Researcher: Which surface of the target, ribonuclease VapC from Ruania, does this minibinder cover?
Target: MIVVDTNVLSEPLRPSPDPLVLAWLAGHQQQIALTTISIAELLYGARRLPKGRGQSHLLAAIDQLVESAADRLYDFDRAAAASYASLRSERDRAGQPGATEDLMIAGICRVHHASLATRNGRDFLGCGLQLIDPWSPHTTQP
Starting binder: NREEKEKKFKEEYNKLIKFIREWKRKGADPKSKEFVEGLGKKYSNFQKAAIDYAKAEDDDDDDDDDDSDFGTGGAYFIYVYIFYIALFKQ

Modeller: A largely helical, hydrophobic face, including target Leu9, Pro12, Leu13, Leu22 and Leu65, with loops along its rim. All structures and binding effects here are computed, not measured, and may be mistaken.

Researcher: Each round alters the parent, the best design so far. Does Tyr43Ile with Gly71His and Val80Phe weaken or strengthen the association?

Modeller: It is predicted to weaken it greatly, so the parent stays. In the parent, binder Tyr43 hydrogen-bonds to the backbone of target Pro12, Val80 rests against target Pro12 and Leu13, and Gly71 grazes target Gly54. The variant cannot be placed reliably, so the cause is unclear.

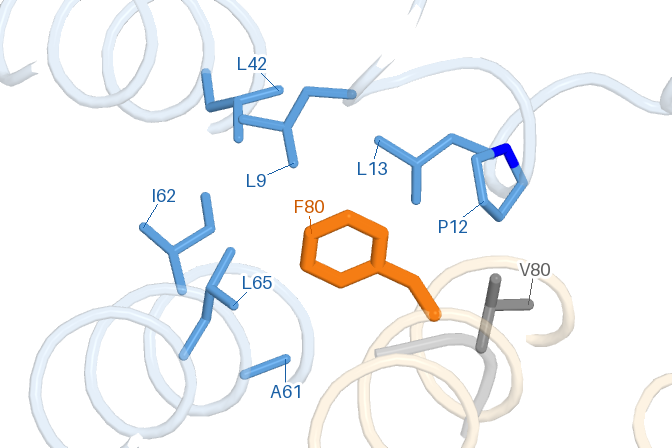
Val80Phe near target Pro12 and Leu13, with the old side chain gray, the new one orange and target residues blue. These views use one predicted model apiece and draw its polar contacts as dashes; only those that persist from model to model count as bonds in the text.

Researcher: Is Ile20Leu with Gln47Phe, Asp61Trp and Phe77Ile expected to increase affinity?

Modeller: No, a decrease is expected. Binder Phe47 cannot make glutamine's hydrogen bond to the backbone of target Arg14, and Trp61 gives up a salt bridge to target Arg53. Binder Ile77 loses target Leu13, and Leu20 only brushes target Ala26. Any of these could contribute.

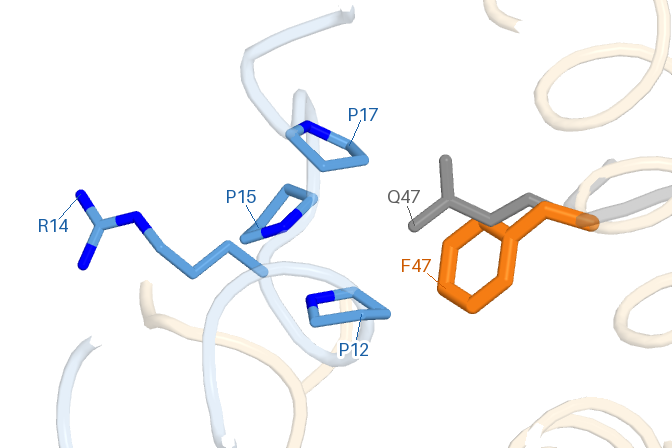
Gln47Phe beside target Arg14, Pro15 and Pro17.

Researcher: Is it true that Ile20Val, Gln47Arg, Phe70Asp and Gln90Leu together leave binding unaffected?

Modeller: Yes, predicted binding is essentially unaffected, and the parent stays. Binder Arg47, a hydrogen-bond donor like glutamine, keeps the bond to target Arg14. Binder Asp70 lets go of target Pro50, while Val20 and Leu90 only skim the surface, suggesting that these contacts matter little.

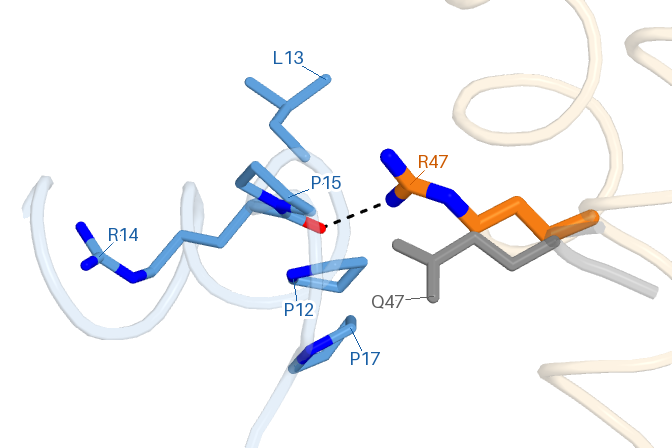
Gln47Arg beside target Arg14, Pro15 and Pro17.

Researcher: Does Lys24Ile with Ala75His and Tyr84Ile strengthen or weaken the complex?

Modeller: It strengthens the modelled complex and becomes the parent. On the binder's third helix, Ile84 gives up tyrosine's hydrogen bond to the backbone of target Leu9, but adds target Leu13 to its contacts with Leu9, Pro12 and Leu65. Binder His75 hydrogen-bonds to target His57, which alanine hardly reached, while Ile24 loses lysine's bond to target Gln29. An aliphatic residue plausibly suits that leucine cluster, though no substitution is isolated.

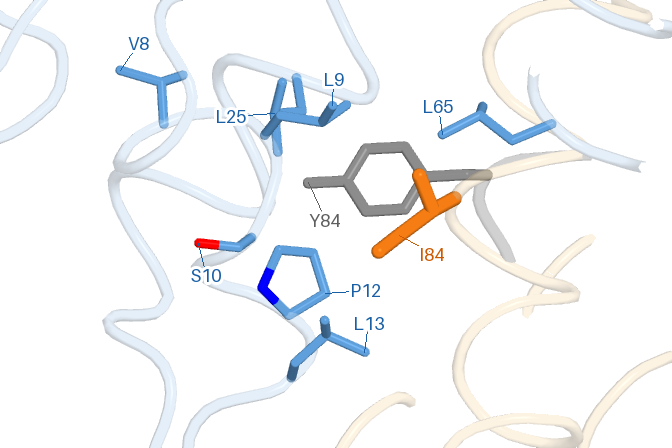
Tyr84Ile among target Leu9, Pro12, Leu13 and Leu65.

Researcher: Does Tyr79Phe make the binder stick better?

Modeller: No, it makes predicted binding worse. Neither ring holds a lasting contact with the target, yet binder Ile84 and Phe88 both lose target Leu9. Removing the hydroxyl may shift the third helix, but the direct contacts offer no explanation.

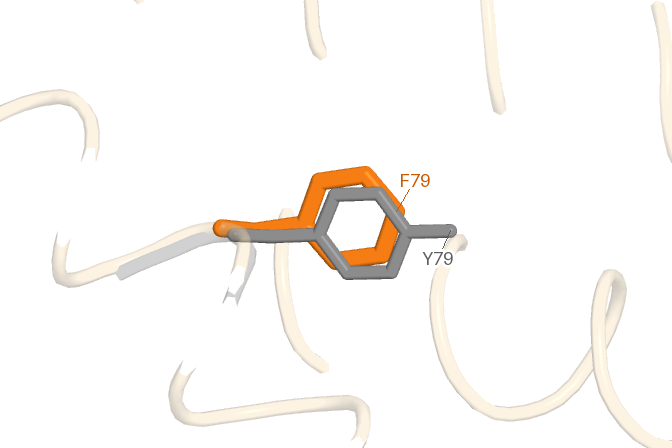
Tyr79Phe, with no target residue close enough to be drawn.

Researcher: Would the variant with Asp58Gly, Asp62Ser and Phe88Tyr bind less well than the parent?

Modeller: Yes, less well in the prediction. Binder Phe88 sits against target Leu9, Ile32, Leu34 and Leu65; Tyr88 leaves them all, lying against target Ser68, Ala69 and Arg72. A hydroxyl may be costly to bury in that pocket. Binder positions 58 and 62 have almost no contact either way, although glycine could destabilize the second helix.

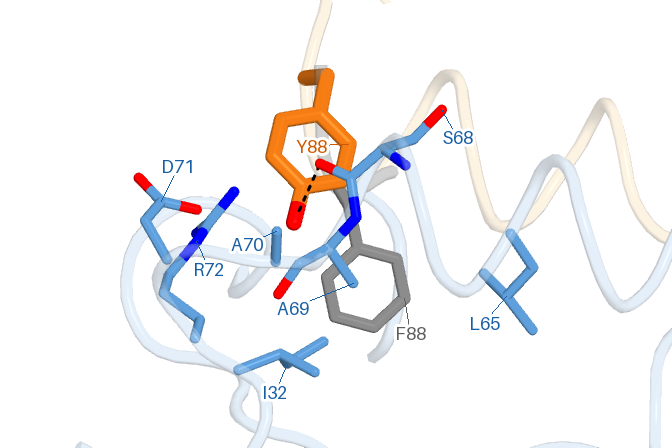
Phe88Tyr near target Ile32, Leu65, Ser68 and Arg72.

Researcher: Does Val80Trp weaken or strengthen the association?

Modeller: It is predicted to weaken it. Binder Trp80 keeps valine's contacts with target Pro12 and Leu13, reaches target Leu42 and hydrogen-bonds to the backbone of target Leu9. However, neighbouring binder Tyr81 loses target Leu13 and Leu58, and Ile78 loses target His57. The bulky ring probably gains its contacts by displacing the helix.

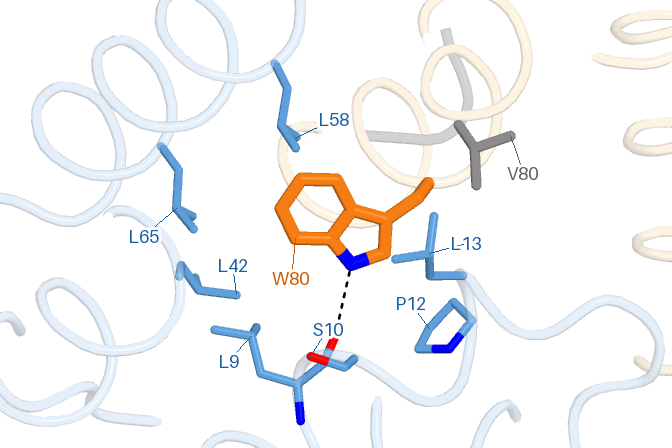
Val80Trp among target Leu9, Pro12, Leu13 and Leu42.

Researcher: Is Val80Gln expected to increase affinity?

Modeller: Yes, a large increase is expected, making this the parent. Binder Gln80 touches target Pro12 and Leu13 more lightly than valine does, so contacts do not explain the gain. Glutamine is flexible and favors helices more than valine, which might let the helix settle without tryptophan's crowding.

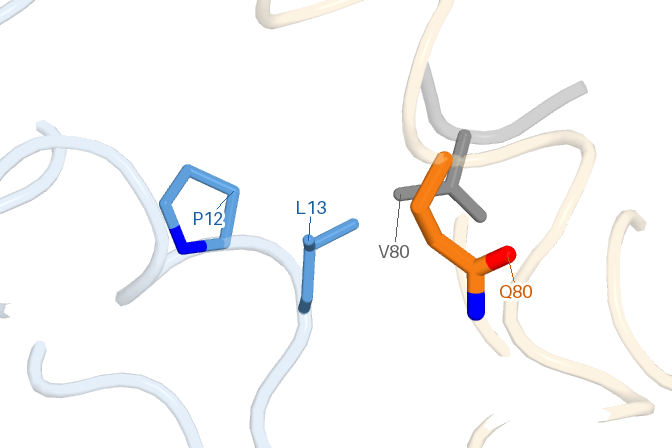
Val80Gln beside target Pro12 and Leu13.

Researcher: Is it true that Asp29Ser, Leu39Ile, Phe70Glu and Phe77Tyr leave binding unaffected?

Modeller: Yes, the computed binding is much the same, so none is kept. Binder Ile39 covers target Leu22 and Ala23 as leucine does, and Tyr77 retains target Leu13 while adding Pro15. Binder Glu70 drops phenylalanine's contact with target Leu49, and position 29 stays clear of the target.

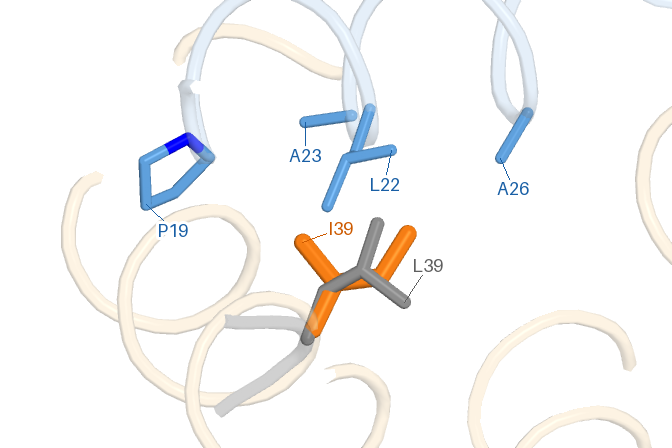
Leu39Ile beside target Leu22 and Ala23.

Researcher: Does Phe88Met strengthen or weaken the complex?

Modeller: It greatly weakens the modelled complex. Binder Met88 still reaches target Ile32 and Leu34 and keeps the backbone hydrogen bond to target Arg72, but loses target Leu9, Ala33 and Leu65. Hydrophobicity alone seems insufficient: considering tyrosine too, the pocket appears to prefer a broad, wholly nonpolar ring.

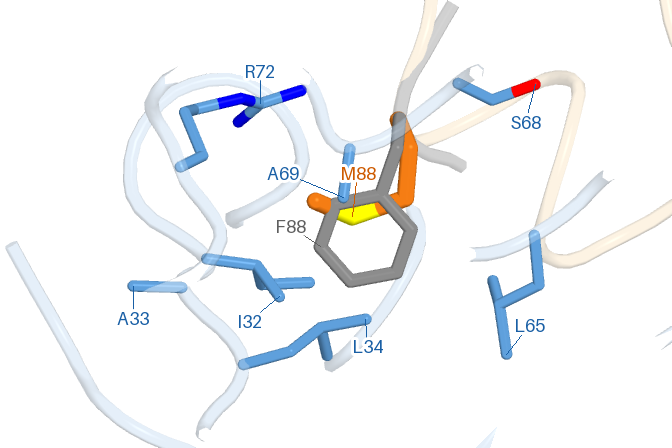
Phe88Met among target Ile32, Leu34, Leu65 and Arg72.

Researcher: Does Ile78Ala make the binder stick better?

Modeller: No, predicted binding stays roughly where it is, and so does the parent. Binder Ala78 touches target His57 and Leu58 just as isoleucine does, suggesting that the helix lies close enough for a methyl group to suffice.

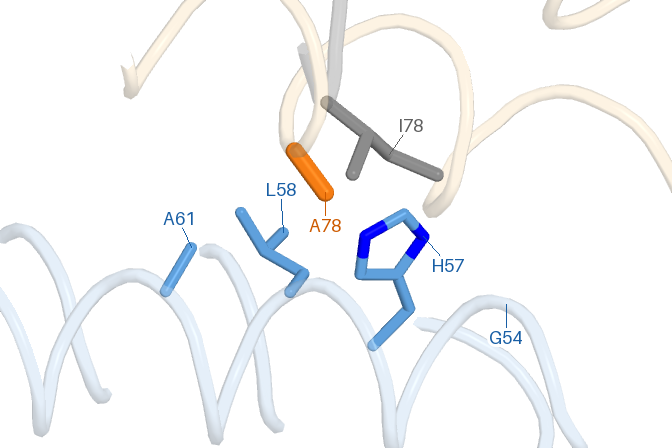
Ile78Ala beside target His57 and Leu58.

Researcher: Would the variant with Ile84Arg, Phe88Met and Lys89His bind less well than the parent?

Modeller: Yes, far less well by prediction. No dependable binding arrangement emerges, so the new contacts are unknown. Phe88Met is already costly alone, and binder Arg84 would bring a charge to where isoleucine meets target Leu9, Leu13 and Leu65. Binder Lys89 has only glancing contacts to lose.

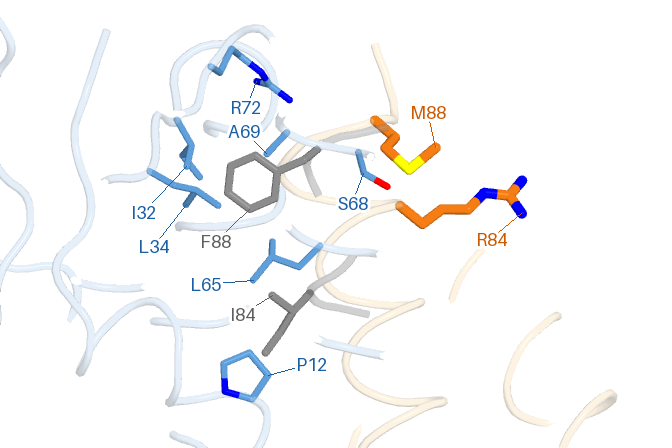
Phe88Met and Ile84Arg near target Pro12, Ile32, Leu34 and Leu65.

Researcher: Does Gly71Gln with Gly74Ala, Ile78Ala and Ile82Gln weaken or strengthen the association?

Modeller: It is predicted to strengthen it, and all four pass into the parent. Neither glycine has a persistent target contact. Binder Gln71 now hydrogen-bonds to the backbone of target Pro50, Arg53, Gly54 and Gln55, and Ala74 nestles against target Gly54 and Leu58. Binder Ala78 keeps its contacts, and Gln82 brushes target Gln64. An amide suits exposed backbone, and replacing glycines may steady the helix. Ile78Ala is neutral alone, but the others cannot be separated.

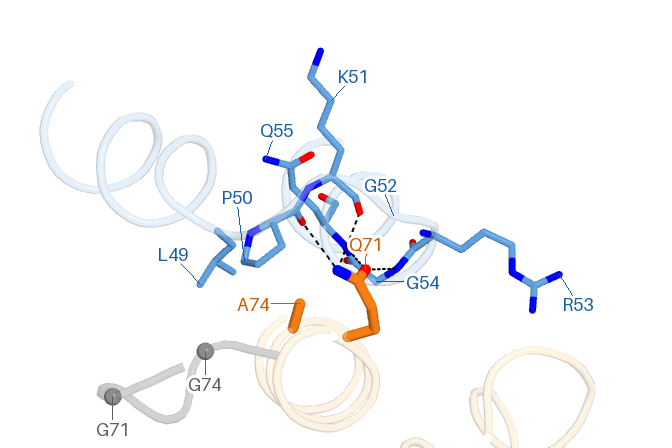
Gly71Gln and Gly74Ala near target Pro50, Arg53, Gly54 and Gln55, with the old binder laid onto the new pose.

Researcher: Is Pro30Asn with Tyr43Ala and Asp62Glu expected to increase affinity?

Modeller: No, a large decrease is expected. Tyr43, on the binder's second helix, lies against target Pro12, Pro17 and Leu22 and hydrogen-bonds to the Pro12 backbone; alanine only grazes Leu22. Binder Asn30 loosens the contact with target Gly27, and position 62 remains unengaged. The tyrosine is the likeliest cause, though it never changes alone.

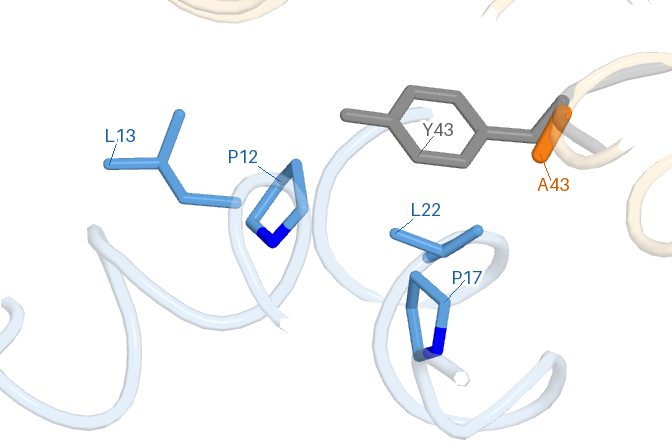
Tyr43Ala near target Pro12, Pro17 and Leu22.

Researcher: Is it true that Leu39Ile, Phe70Asp and Tyr81Leu leave binding unaffected?

Modeller: Yes, essentially unaffected in the prediction, so the parent stays. Binder Ile39 and Asp70 preserve the existing contacts. Binder Leu81 loses tyrosine's reach to target Leu42, Leu58 and Leu65 but keeps target Leu13, Ala61 and Ile62, which may be enough hydrophobic cover.

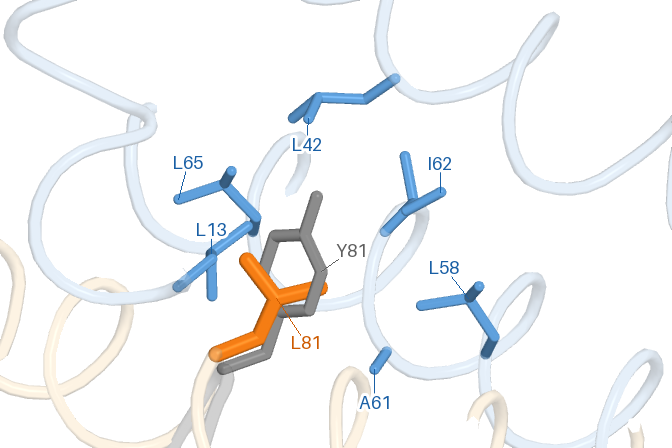
Tyr81Leu among target Leu13, Ala61, Ile62 and Leu65.

Researcher: Does Lys31Ala with Gln47Tyr, Tyr81Arg and Leu87Val strengthen or weaken the complex?

Modeller: It sharply weakens the modelled complex. Binder Arg81 retains only target Ala61, probably because a charge fits poorly among leucines. Binder Tyr47 loses the hydrogen bond to target Arg14, the shorter Val87 loses target Gln29 and Ile32, and Ala31 loses target Pro137. The blame may be shared.

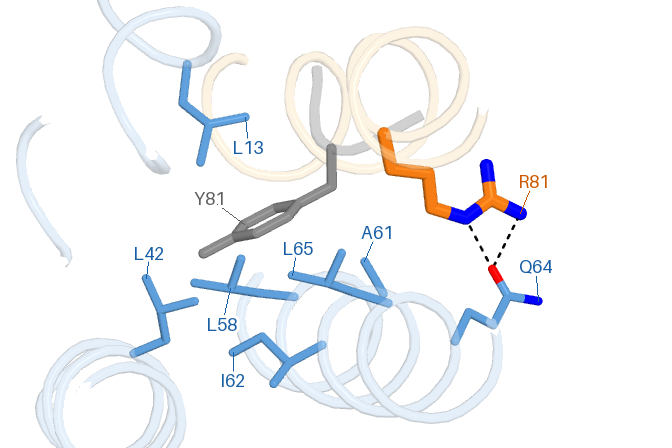
Tyr81Arg near target Leu13, Leu58, Ala61 and Ile62.

Researcher: Which design comes out best?

Modeller: The one carrying Lys24Ile, Gly71Gln, Gly74Ala, Ala75His, Ile78Ala, Val80Gln, Ile82Gln and Tyr84Ile. It is predicted to bind far better than the start, with a confidently modelled interface.
Final binder: NREEKEKKFKEEYNKLIKFIREWIRKGADPKSKEFVEGLGKKYSNFQKAAIDYAKAEDDDDDDDDDDSDFQTGAHYFAYQYQFIIALFKQ

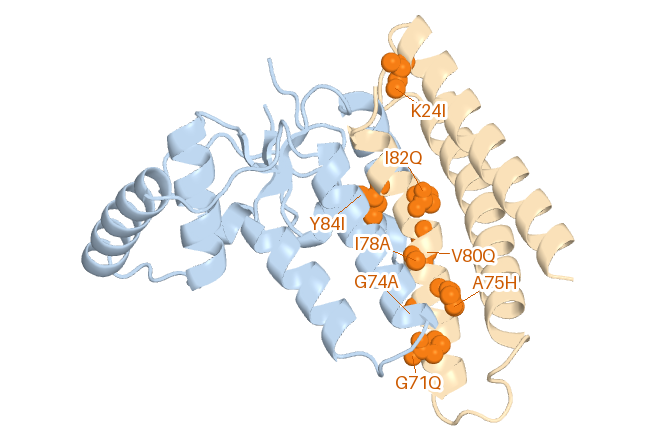
The whole final complex, with the target pale blue, the binder pale orange and side chains that differ from the start as orange spheres.

Researcher: What does this target want from a binder?

Modeller: The predictions favor a hydrophobic core along the binder's third helix: phenylalanine at 88 for the pocket by target Ile32 and Leu34, isoleucine at 84, and tyrosine or leucine at 81. At binder position 80 they favor glutamine, and at 79 tyrosine, although contacts explain neither.

Around that core, on evidence from combined substitutions, they favor hydrogen bonding from binder Tyr43, Gln47 or Arg47, and Gln71 to target backbone, and from binder His75 to target His57. Alanine fits at binder positions 74 and 78, position 39 accepts leucine or isoleucine, and 70 tolerates acidic residues.

They disfavor methionine at binder position 88 and tryptophan at 80. Less certainly, they argue against tyrosine at 88, phenylalanine at 80, arginine at 81 or 84, aromatic rings at 47, and replacing Tyr43.